User: A tryptophan sits in a loop at the site I'm interested in, on a VOC family protein from an Acidimicrobiia bacterium. The binder is a nanobody.

Target sequence: MPRPMHFEIPVDDANRAAAFYQQAFGWEIQQWEGAPYWLVTSGPDEEPGINGALGPRGENFMAPMFVIAVDDIEAAMKTAERAGAKIVVDKSPIPGVGWSAYFTDTEGNQMGLFQDDTSVTMD

Starting nanobody: QVQLVESGGALVQPGGSLRLSCAASGFTVRFSPMRWYRQAPGKEREWVAGMAPPRAGISYEDSVKGRFTISRDDARNTVYLQMNSLKPEDTAVYYCNVVRLDDYWGQGTQVTVSS

The predicted pose of the binder on its target:
Amino acid sequence: MPRPMHFEIPVDDANRAAAFYQQAFGWEIQQWEGAPYWLVTSGPDEEPGINGALGPRGENFMAPMFVIAVDDIEAAMKTAERAGAKIVVDKSPIPGVGWSAYFTDTEGNQMGLFQDDTSVTMD
Amino acid sequence: QVQLVESGGALVQPGGSLRLSCAASGFTVRFSPMRWYRQAPGKEREWVAGMAPPRAGISYEDSVKGRFTISRDDARNTVYLQMNSLKPEDTAVYYCNVVRLDDYWGQGTQVTVSS
Repeated sequence: MPRPMHFEIPVDDANRAAAFYQQAFGWEIQQWEGAPYWLVTSGPDEEPGINGALGPRGENFMAPMFVIAVDDIEAAMKTAERAGAKIVVDKSPIPGVGWSAYFTDTEGNQMGLFQDDTSVTMD
Repeated sequence: QVQLVESGGALVQPGGSLRLSCAASGFTVRFSPMRWYRQAPGKEREWVAGMAPPRAGISYEDSVKGRFTISRDDARNTVYLQMNSLKPEDTAVYYCNVVRLDDYWGQGTQVTVSS
């Protein structure tokens, strides 16, 4: 079942944002090695909730978004398009991890799609 | 409860290859940020490789790029580190770690690269 499994929050100052979420909600936040990307653990696995990340604000990442996990990203993109979405970033490889895509919904919000696939290679 | 068990460490000659395994229980490695660290005698633990779906992908410490490959087998709930072109400076105890539980580590597996 396609579900949000991850959230992404755009930030201008990652240390300031991390301090805010730590103080306000007790999130654990640590920078992923070798990347300007901060992994967020919002709570223990036993409790309802989802984890996420903070990342640099940019042209295609201006507002918080969900990443929806799907079994077949091409089928999900087609279904979203039929429902009125505009694909803004086409199916793209994340080597060793899977496939991503981004769309704008009928309300103007950007959302992500992710298909887990450890066989993905660059090219 | 979370458990990580590393295996596959051995004594190998320079230029050799090994594959390390990290068998996980108490959580699924699918969608979990997973890392390999190593610690040589008298040195601090250092990061080697990581895998962070959905977006961060795979990354490596500079000295192992092109030689080491992290991968995942969801059916076995296991993460691997394939190590090729091994050098004496790769000698260390290798640990895996899941990011959500930073303080949770396996017992480690010893890799020794020596003539």

How does the nanobody meet that tryptophan?

Advisor: That is target Trp32, and binder Arg35, Ala52, Ala56 and Ser59 all touch it. Numbering runs sequentially along each chain, without an antibody scheme. Every structure here is predicted, and every binding outcome is computed from those models rather than measured. Each candidate is compared with the parent sequence, the best design up to that point.

User: Take p.Arg35Pro with p.Asp102Asn. Binder Arg35, in CDR1, hydrogen-bonds to target Gln30 and lies against Trp32, while Asp102, in CDR3, has no lasting contact. Where does this candidate stand?

Advisor: Far behind the parent sequence in predicted binding, with no reliable placement on the target. Proline lacks arginine's reach and hydrogen-bond donors and may distort the backbone, though the two replacements can't be separated here.

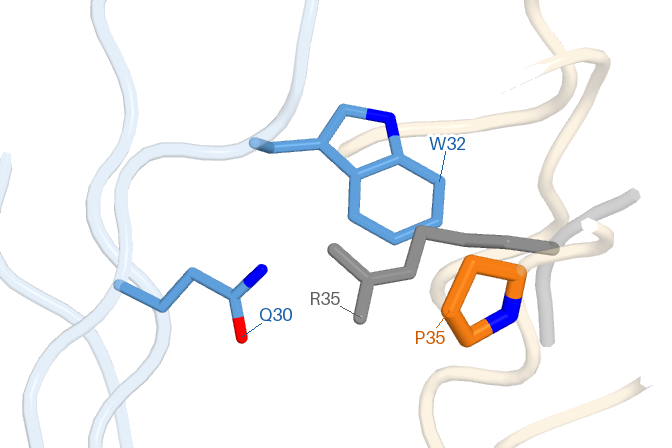
The p.Arg35Pro replacement beside target Gln30 and Trp32, with the old side chain gray, the new one orange and target residues blue. Only one of the repeated predictions is pictured each time, with dashes for its possible hydrogen bonds; the text follows the consensus of the predictions, so the two can differ.

User: Could p.Arg30Trp with p.Gly57Arg give a tighter hold? Binder Arg30, in CDR1, forms a salt bridge with target Asp116, and Gly57, in CDR2, grazes target Trp32, Ile94 and Val97.

Advisor: No, a much looser hold is predicted, and the new contacts are uncertain. Losing the salt bridge may hurt, as may putting a long, charged side chain where glycine has none.

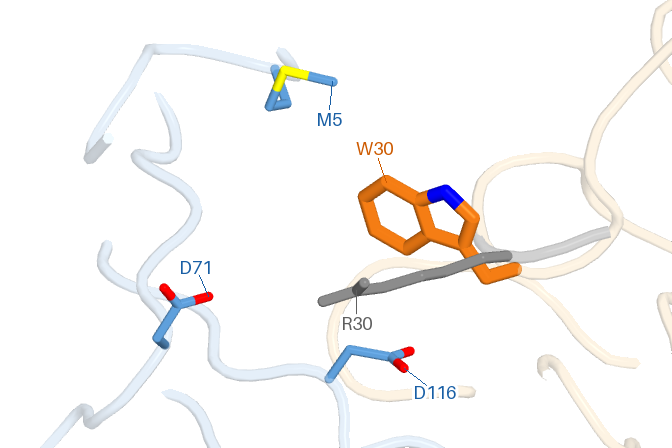
The p.Arg30Trp replacement laid onto the parent's pose, with target Met5, Asp71 and Asp116.

User: What happens with p.Val99Leu? Binder Val99, in CDR3, rests against target Leu39.

Advisor: Predicted binding gets weaker. Leucine keeps target Leu39 and reaches Gln30. Elsewhere, binder Arg55 gains contact with target Tyr102, while binder Phe31 loses target Asp116. Leucine's shape may shift how the nanobody sits, but the contacts don't clearly explain the loss.

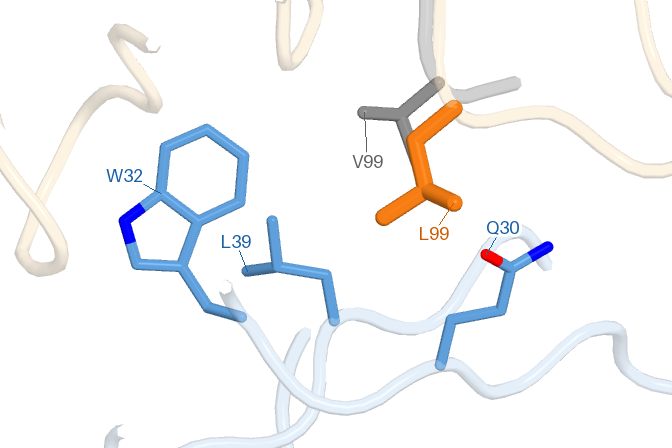
The p.Val99Leu replacement with target Gln30, Trp32 and Leu39.

User: Where does p.Ser59Glu with p.Asp102Asn stand? Binder Ser59, in CDR2, hydrogen-bonds to target Trp32, and binder Asp102 has no regular partner.

Advisor: Behind the parent sequence, by prediction. The model settles on no dependable arrangement. Glutamate may be too long here, or be repelled by nearby target Glu33, although the other replacement could contribute.

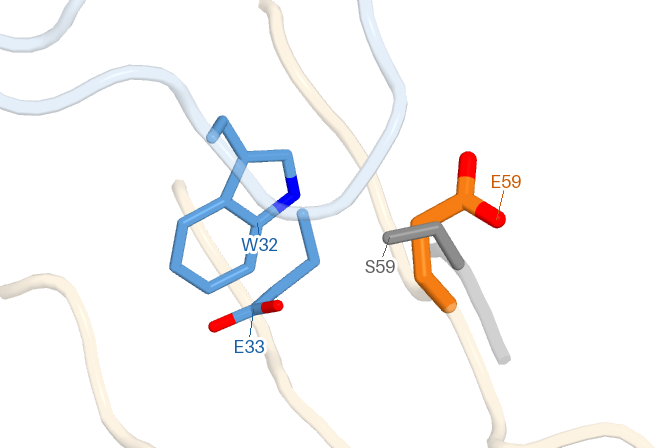
The p.Ser59Glu replacement with target Trp32 and Glu33.

User: Could p.Arg35Tyr alone tighten the hold? That is the arginine touching target Gln30 and Trp32.

Advisor: No, the modelled hold is far looser, with no trustworthy pose. Tyrosine can both stack and hydrogen-bond, but its rigid, neutral ring probably can't reproduce the fit of a flexible, positive arginine.

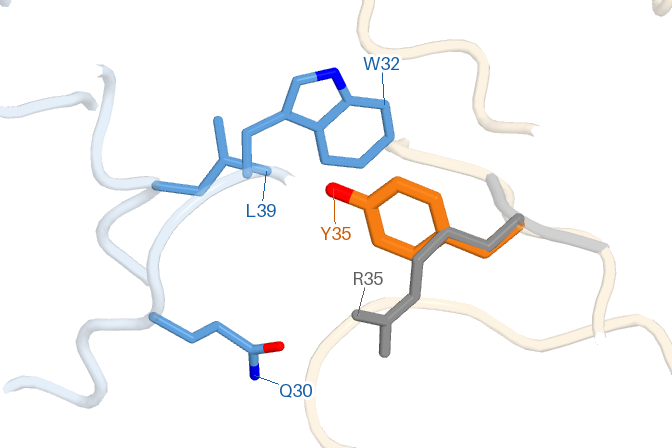
The p.Arg35Tyr replacement laid onto the parent's pose, with target Gln30, Trp32 and Leu39.

User: What if we go with p.Arg35Ser, putting something small beside those same target residues?

Advisor: Computed binding gets much weaker, and the placement is again unresolved. Serine is probably too short to span the gap. Since both a small polar residue and a large aromatic one fare badly, the position seems to need arginine's combination of length, charge and hydrogen bonding.

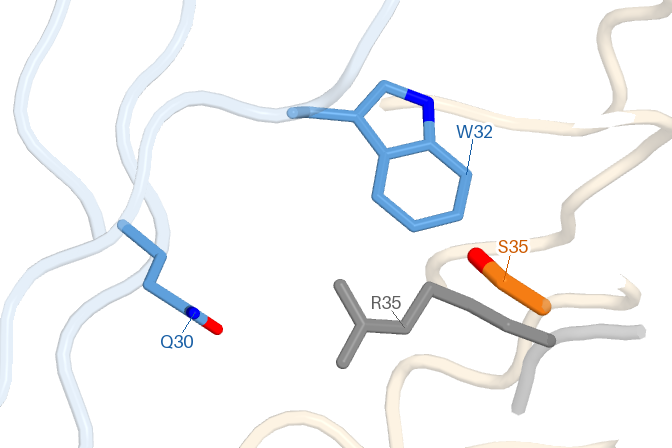
The p.Arg35Ser replacement with target Gln30 and Trp32.

User: Binder Arg55, in CDR2, lies against target Glu8 and Tyr37 and forms a salt bridge with that glutamate. How does p.Arg55Glu compare with the parent sequence?

Advisor: It is predicted to fall far behind, and no convincing complex emerges. Reversing the charge likely turns attraction to target Glu8 into repulsion.

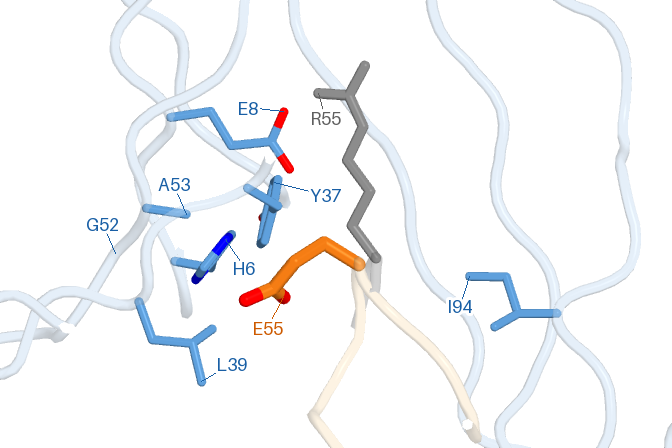
The p.Arg55Glu replacement among target residues including His6, Glu8 and Tyr37.

User: Could p.Arg30Trp with p.Phe31Met grip more tightly? In CDR1, Arg30 pairs with target Asp116, and Phe31 touches target Phe114 and Asp116.

Advisor: No, a looser grip is expected. The new tryptophan meets target Met5, Ala69 and Asp116, and the methionine meets target His6 and Phe114. The salt bridge is gone, and the new packing apparently doesn't make up for losing it, the phenylalanine ring, or both.

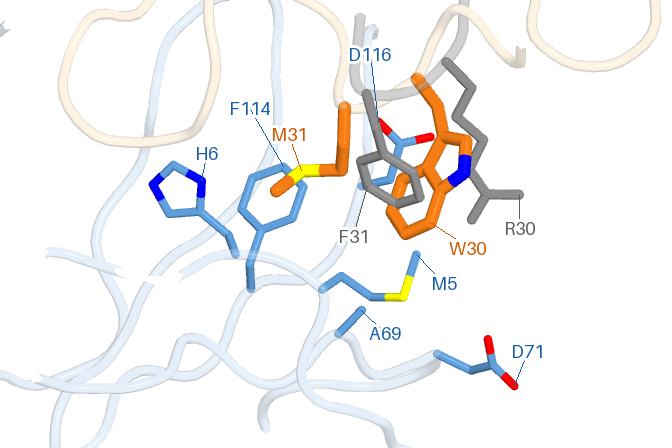
The p.Arg30Trp and p.Phe31Met replacements with target Met5, His6, Ala69, Asp71, Phe114 and Asp116.

User: What does p.Ala52Gly do to binding? Binder Ala52, in CDR2, sits against target Trp32.

Advisor: It weakens in the prediction, and the pose becomes uncertain. Removing the methyl group probably leaves a gap beside the tryptophan and makes the loop more flexible.

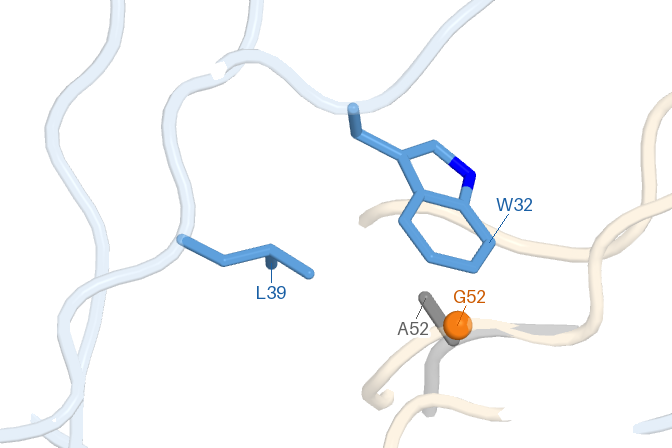
The p.Ala52Gly replacement with target Trp32 and Leu39.

User: Where does p.Arg35Thr with p.Arg55Tyr stand? The first arginine contacts target Gln30 and Trp32, the second target Glu8 and Tyr37.

Advisor: Far behind in computed binding, with no contacts that can be assigned reliably. Both positive charges disappear, which plausibly matters given the earlier single replacements, but neither one's share is isolated.

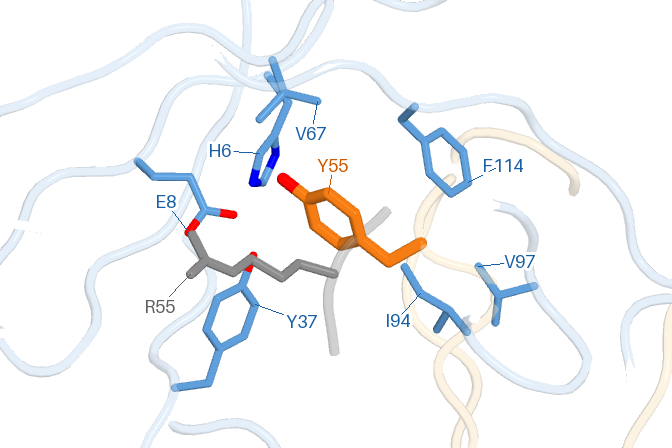
The p.Arg55Tyr replacement laid onto the parent's pose, among target residues including His6, Glu8 and Tyr37.

User: Could p.Pro53Tyr, p.Pro54Leu and p.Leu101Phe together tighten the hold? In CDR2, Pro53 touches target Phe114, and Pro54 touches target His6 and Phe114. Leu101, in CDR3, has no consistent contact.

Advisor: Yes, a much tighter hold is predicted, and this candidate becomes the parent sequence. Binder Tyr53 covers target Met5, His6 and Phe114, while binder Leu54 meets target His6, Val67 and Phe114. Binder Phe101 lies against target Glu28 and the stretch from Thr41 to Pro44.

Target Trp32 also gains packing from binder Pro33 and a backbone hydrogen bond from binder Ala56, though binder Arg55 loses its packing against target Glu8. Larger side chains probably fill unused space on two patches, but the credit belongs to the replacements as a group.

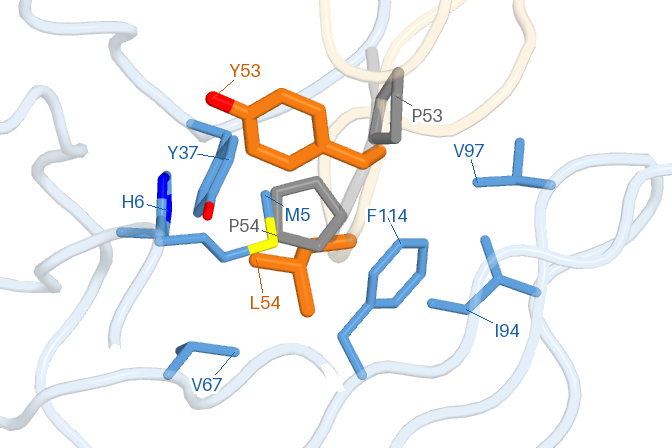
The p.Pro54Leu and p.Pro53Tyr replacements among target residues including Met5, His6, Val67 and Phe114.

User: What happens with p.Ser59Thr and p.Val99Ile? In this parent sequence, binder Ser59 hydrogen-bonds to the backbone of target Glu33, and binder Val99 only brushes target Gln30, Trp32, Leu39 and Thr41.

Advisor: Predicted binding improves, and both are carried forward. Threonine keeps the backbone bond, hydrogen-bonds to target Trp32 and touches target Gly34. Isoleucine settles against target Gln30 and Trp32.

Each adds a carbon while preserving a feature, serine's hydroxyl or valine's branching next to the backbone. That could explain the contrast with glutamate and leucine earlier, although the parent sequence differs and either replacement might carry the gain.

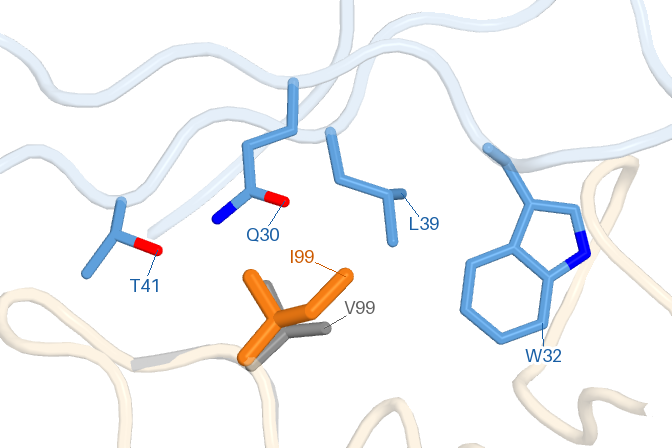
The p.Val99Ile replacement with target Gln30, Trp32, Leu39 and Thr41.

User: Binder Arg100, in CDR3, forms a salt bridge with target Asp45. Where does p.Arg100Asn stand?

Advisor: About level with the parent sequence in predicted binding, so arginine stays. Asparagine hydrogen-bonds to the same aspartate, suggesting that a neutral polar partner is enough here.

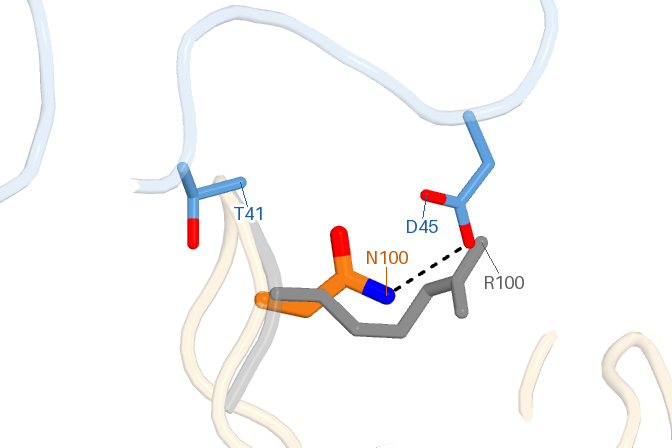
The p.Arg100Asn replacement with target Thr41 and Asp45.

User: Could p.Gly50Lys with p.Arg55Phe hold more tightly? Binder Gly50, in CDR2, skims target Trp32. Binder Arg55 still pairs with target Glu8 and now rests against target Tyr37 and Phe61.

Advisor: No, the expected hold is far looser, and the model can't place the nanobody with confidence. Phenylalanine can't form the salt bridge, and lysine may crowd the target's tryptophan. Either could be responsible.

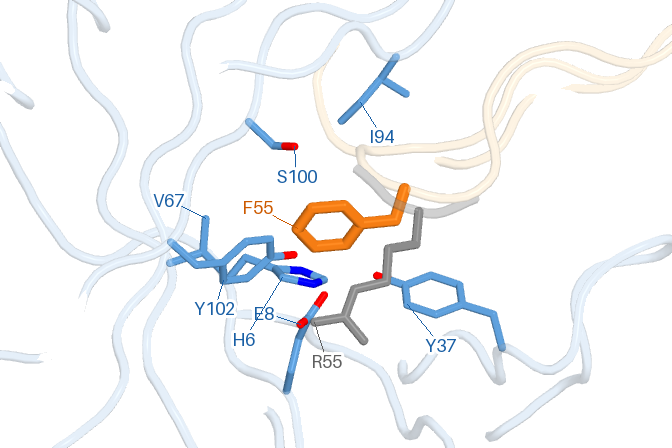
The p.Arg55Phe replacement among target residues including His6, Glu8, Tyr37 and Tyr102.

User: What happens if we go with p.Asp102Pro? Binder Asp102 still makes no stable contact.

Advisor: Modelled binding improves, and the replacement joins the parent sequence. Proline makes no stable contact either, but binder Arg100 gains a backbone hydrogen bond to target Thr41. The effect is probably indirect, with proline holding CDR3 in a suitable shape. Removing a negative charge might also help, which the earlier asparagine candidates can't settle because each carries another replacement.

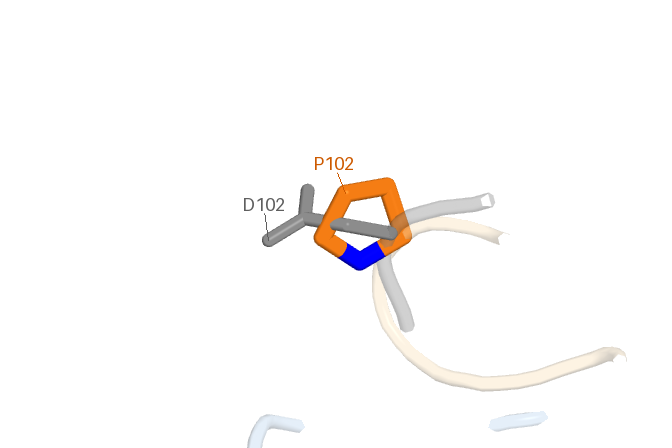
The p.Asp102Pro replacement, with no target residue close enough to be drawn.

User: How does p.Arg30Tyr with p.Tyr53Thr compare? Binder Arg30 lies against target Asp116 in a salt bridge, and binder Tyr53 touches target Met5, His6 and Phe114.

Advisor: It falls behind the parent sequence in the prediction. Binder Tyr30 touches target Asp116 without the charge pairing, binder Thr53 keeps only target Phe114, and binder Phe31 loses target Asp116. Both the lost attraction and the reduced packing may contribute.

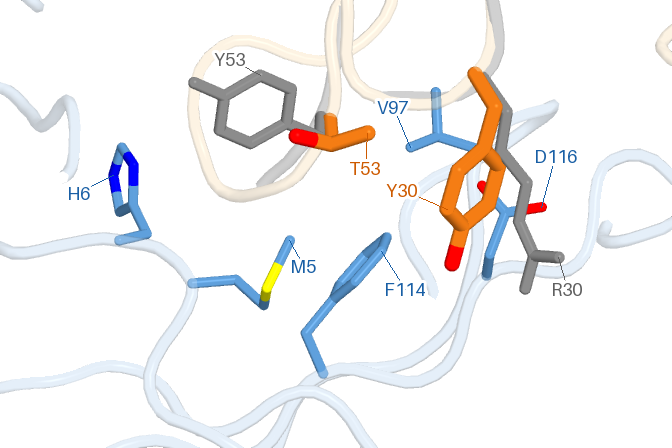
The p.Tyr53Thr and p.Arg30Tyr replacements with target Met5, His6, Val97, Phe114 and Asp116.

User: Which design comes out best overall?

Advisor: The one carrying p.Pro53Tyr, p.Pro54Leu, p.Ser59Thr, p.Val99Ile, p.Leu101Phe and p.Asp102Pro. It is predicted to bind far better than the start, with a confidently modelled interface.

Its sequence: QVQLVESGGALVQPGGSLRLSCAASGFTVRFSPMRWYRQAPGKEREWVAGMAYLRAGITYEDSVKGRFTISRDDARNTVYLQMNSLKPEDTAVYYCNVIRFPDYWGQGTQVTVSS

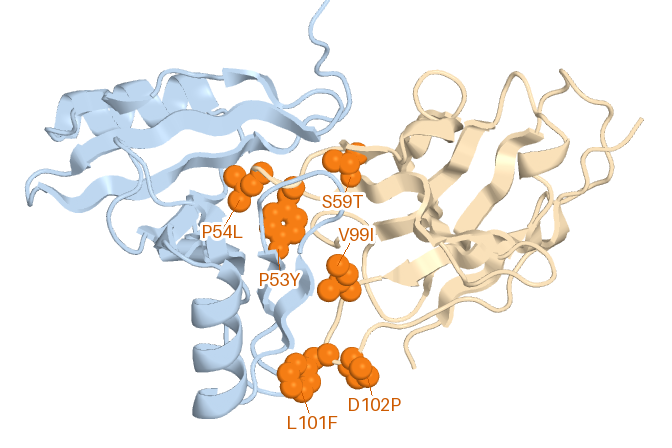
The whole final complex, with the target pale blue, the binder pale orange and side chains that differ from the start as orange spheres.

User: What does this target want from a binder?

Advisor: The predictions favor positive charges facing its acidic residues. The clearest cases are binder Arg55, paired with target Glu8, and binder Arg35, which contacts target Gln30 and Trp32 and in the final model also pairs with Glu33. Binder Arg30 opposite target Asp116 looks worth keeping, though it is never replaced alone. Position 100 accepts asparagine as well as arginine.

Around target Trp32, they favor a close fit from modest side chains: alanine at binder position 52, a small hydroxyl-bearing threonine at 59 and a branched isoleucine at 99. Larger aromatic or hydrophobic groups are favored, as a set, at binder positions 53 and 54, over target His6 and Phe114, and at 101, along target Thr41 to Pro44. Proline at binder position 102 appears to support the interface indirectly.

They argue against replacing binder Arg35 or Arg55, trimming Ala52 to glycine, or using leucine at 99. Less certainly, since the evidence comes from paired replacements, they disfavor glutamate at 59 and long, charged side chains in place of binder Gly50 or Gly57.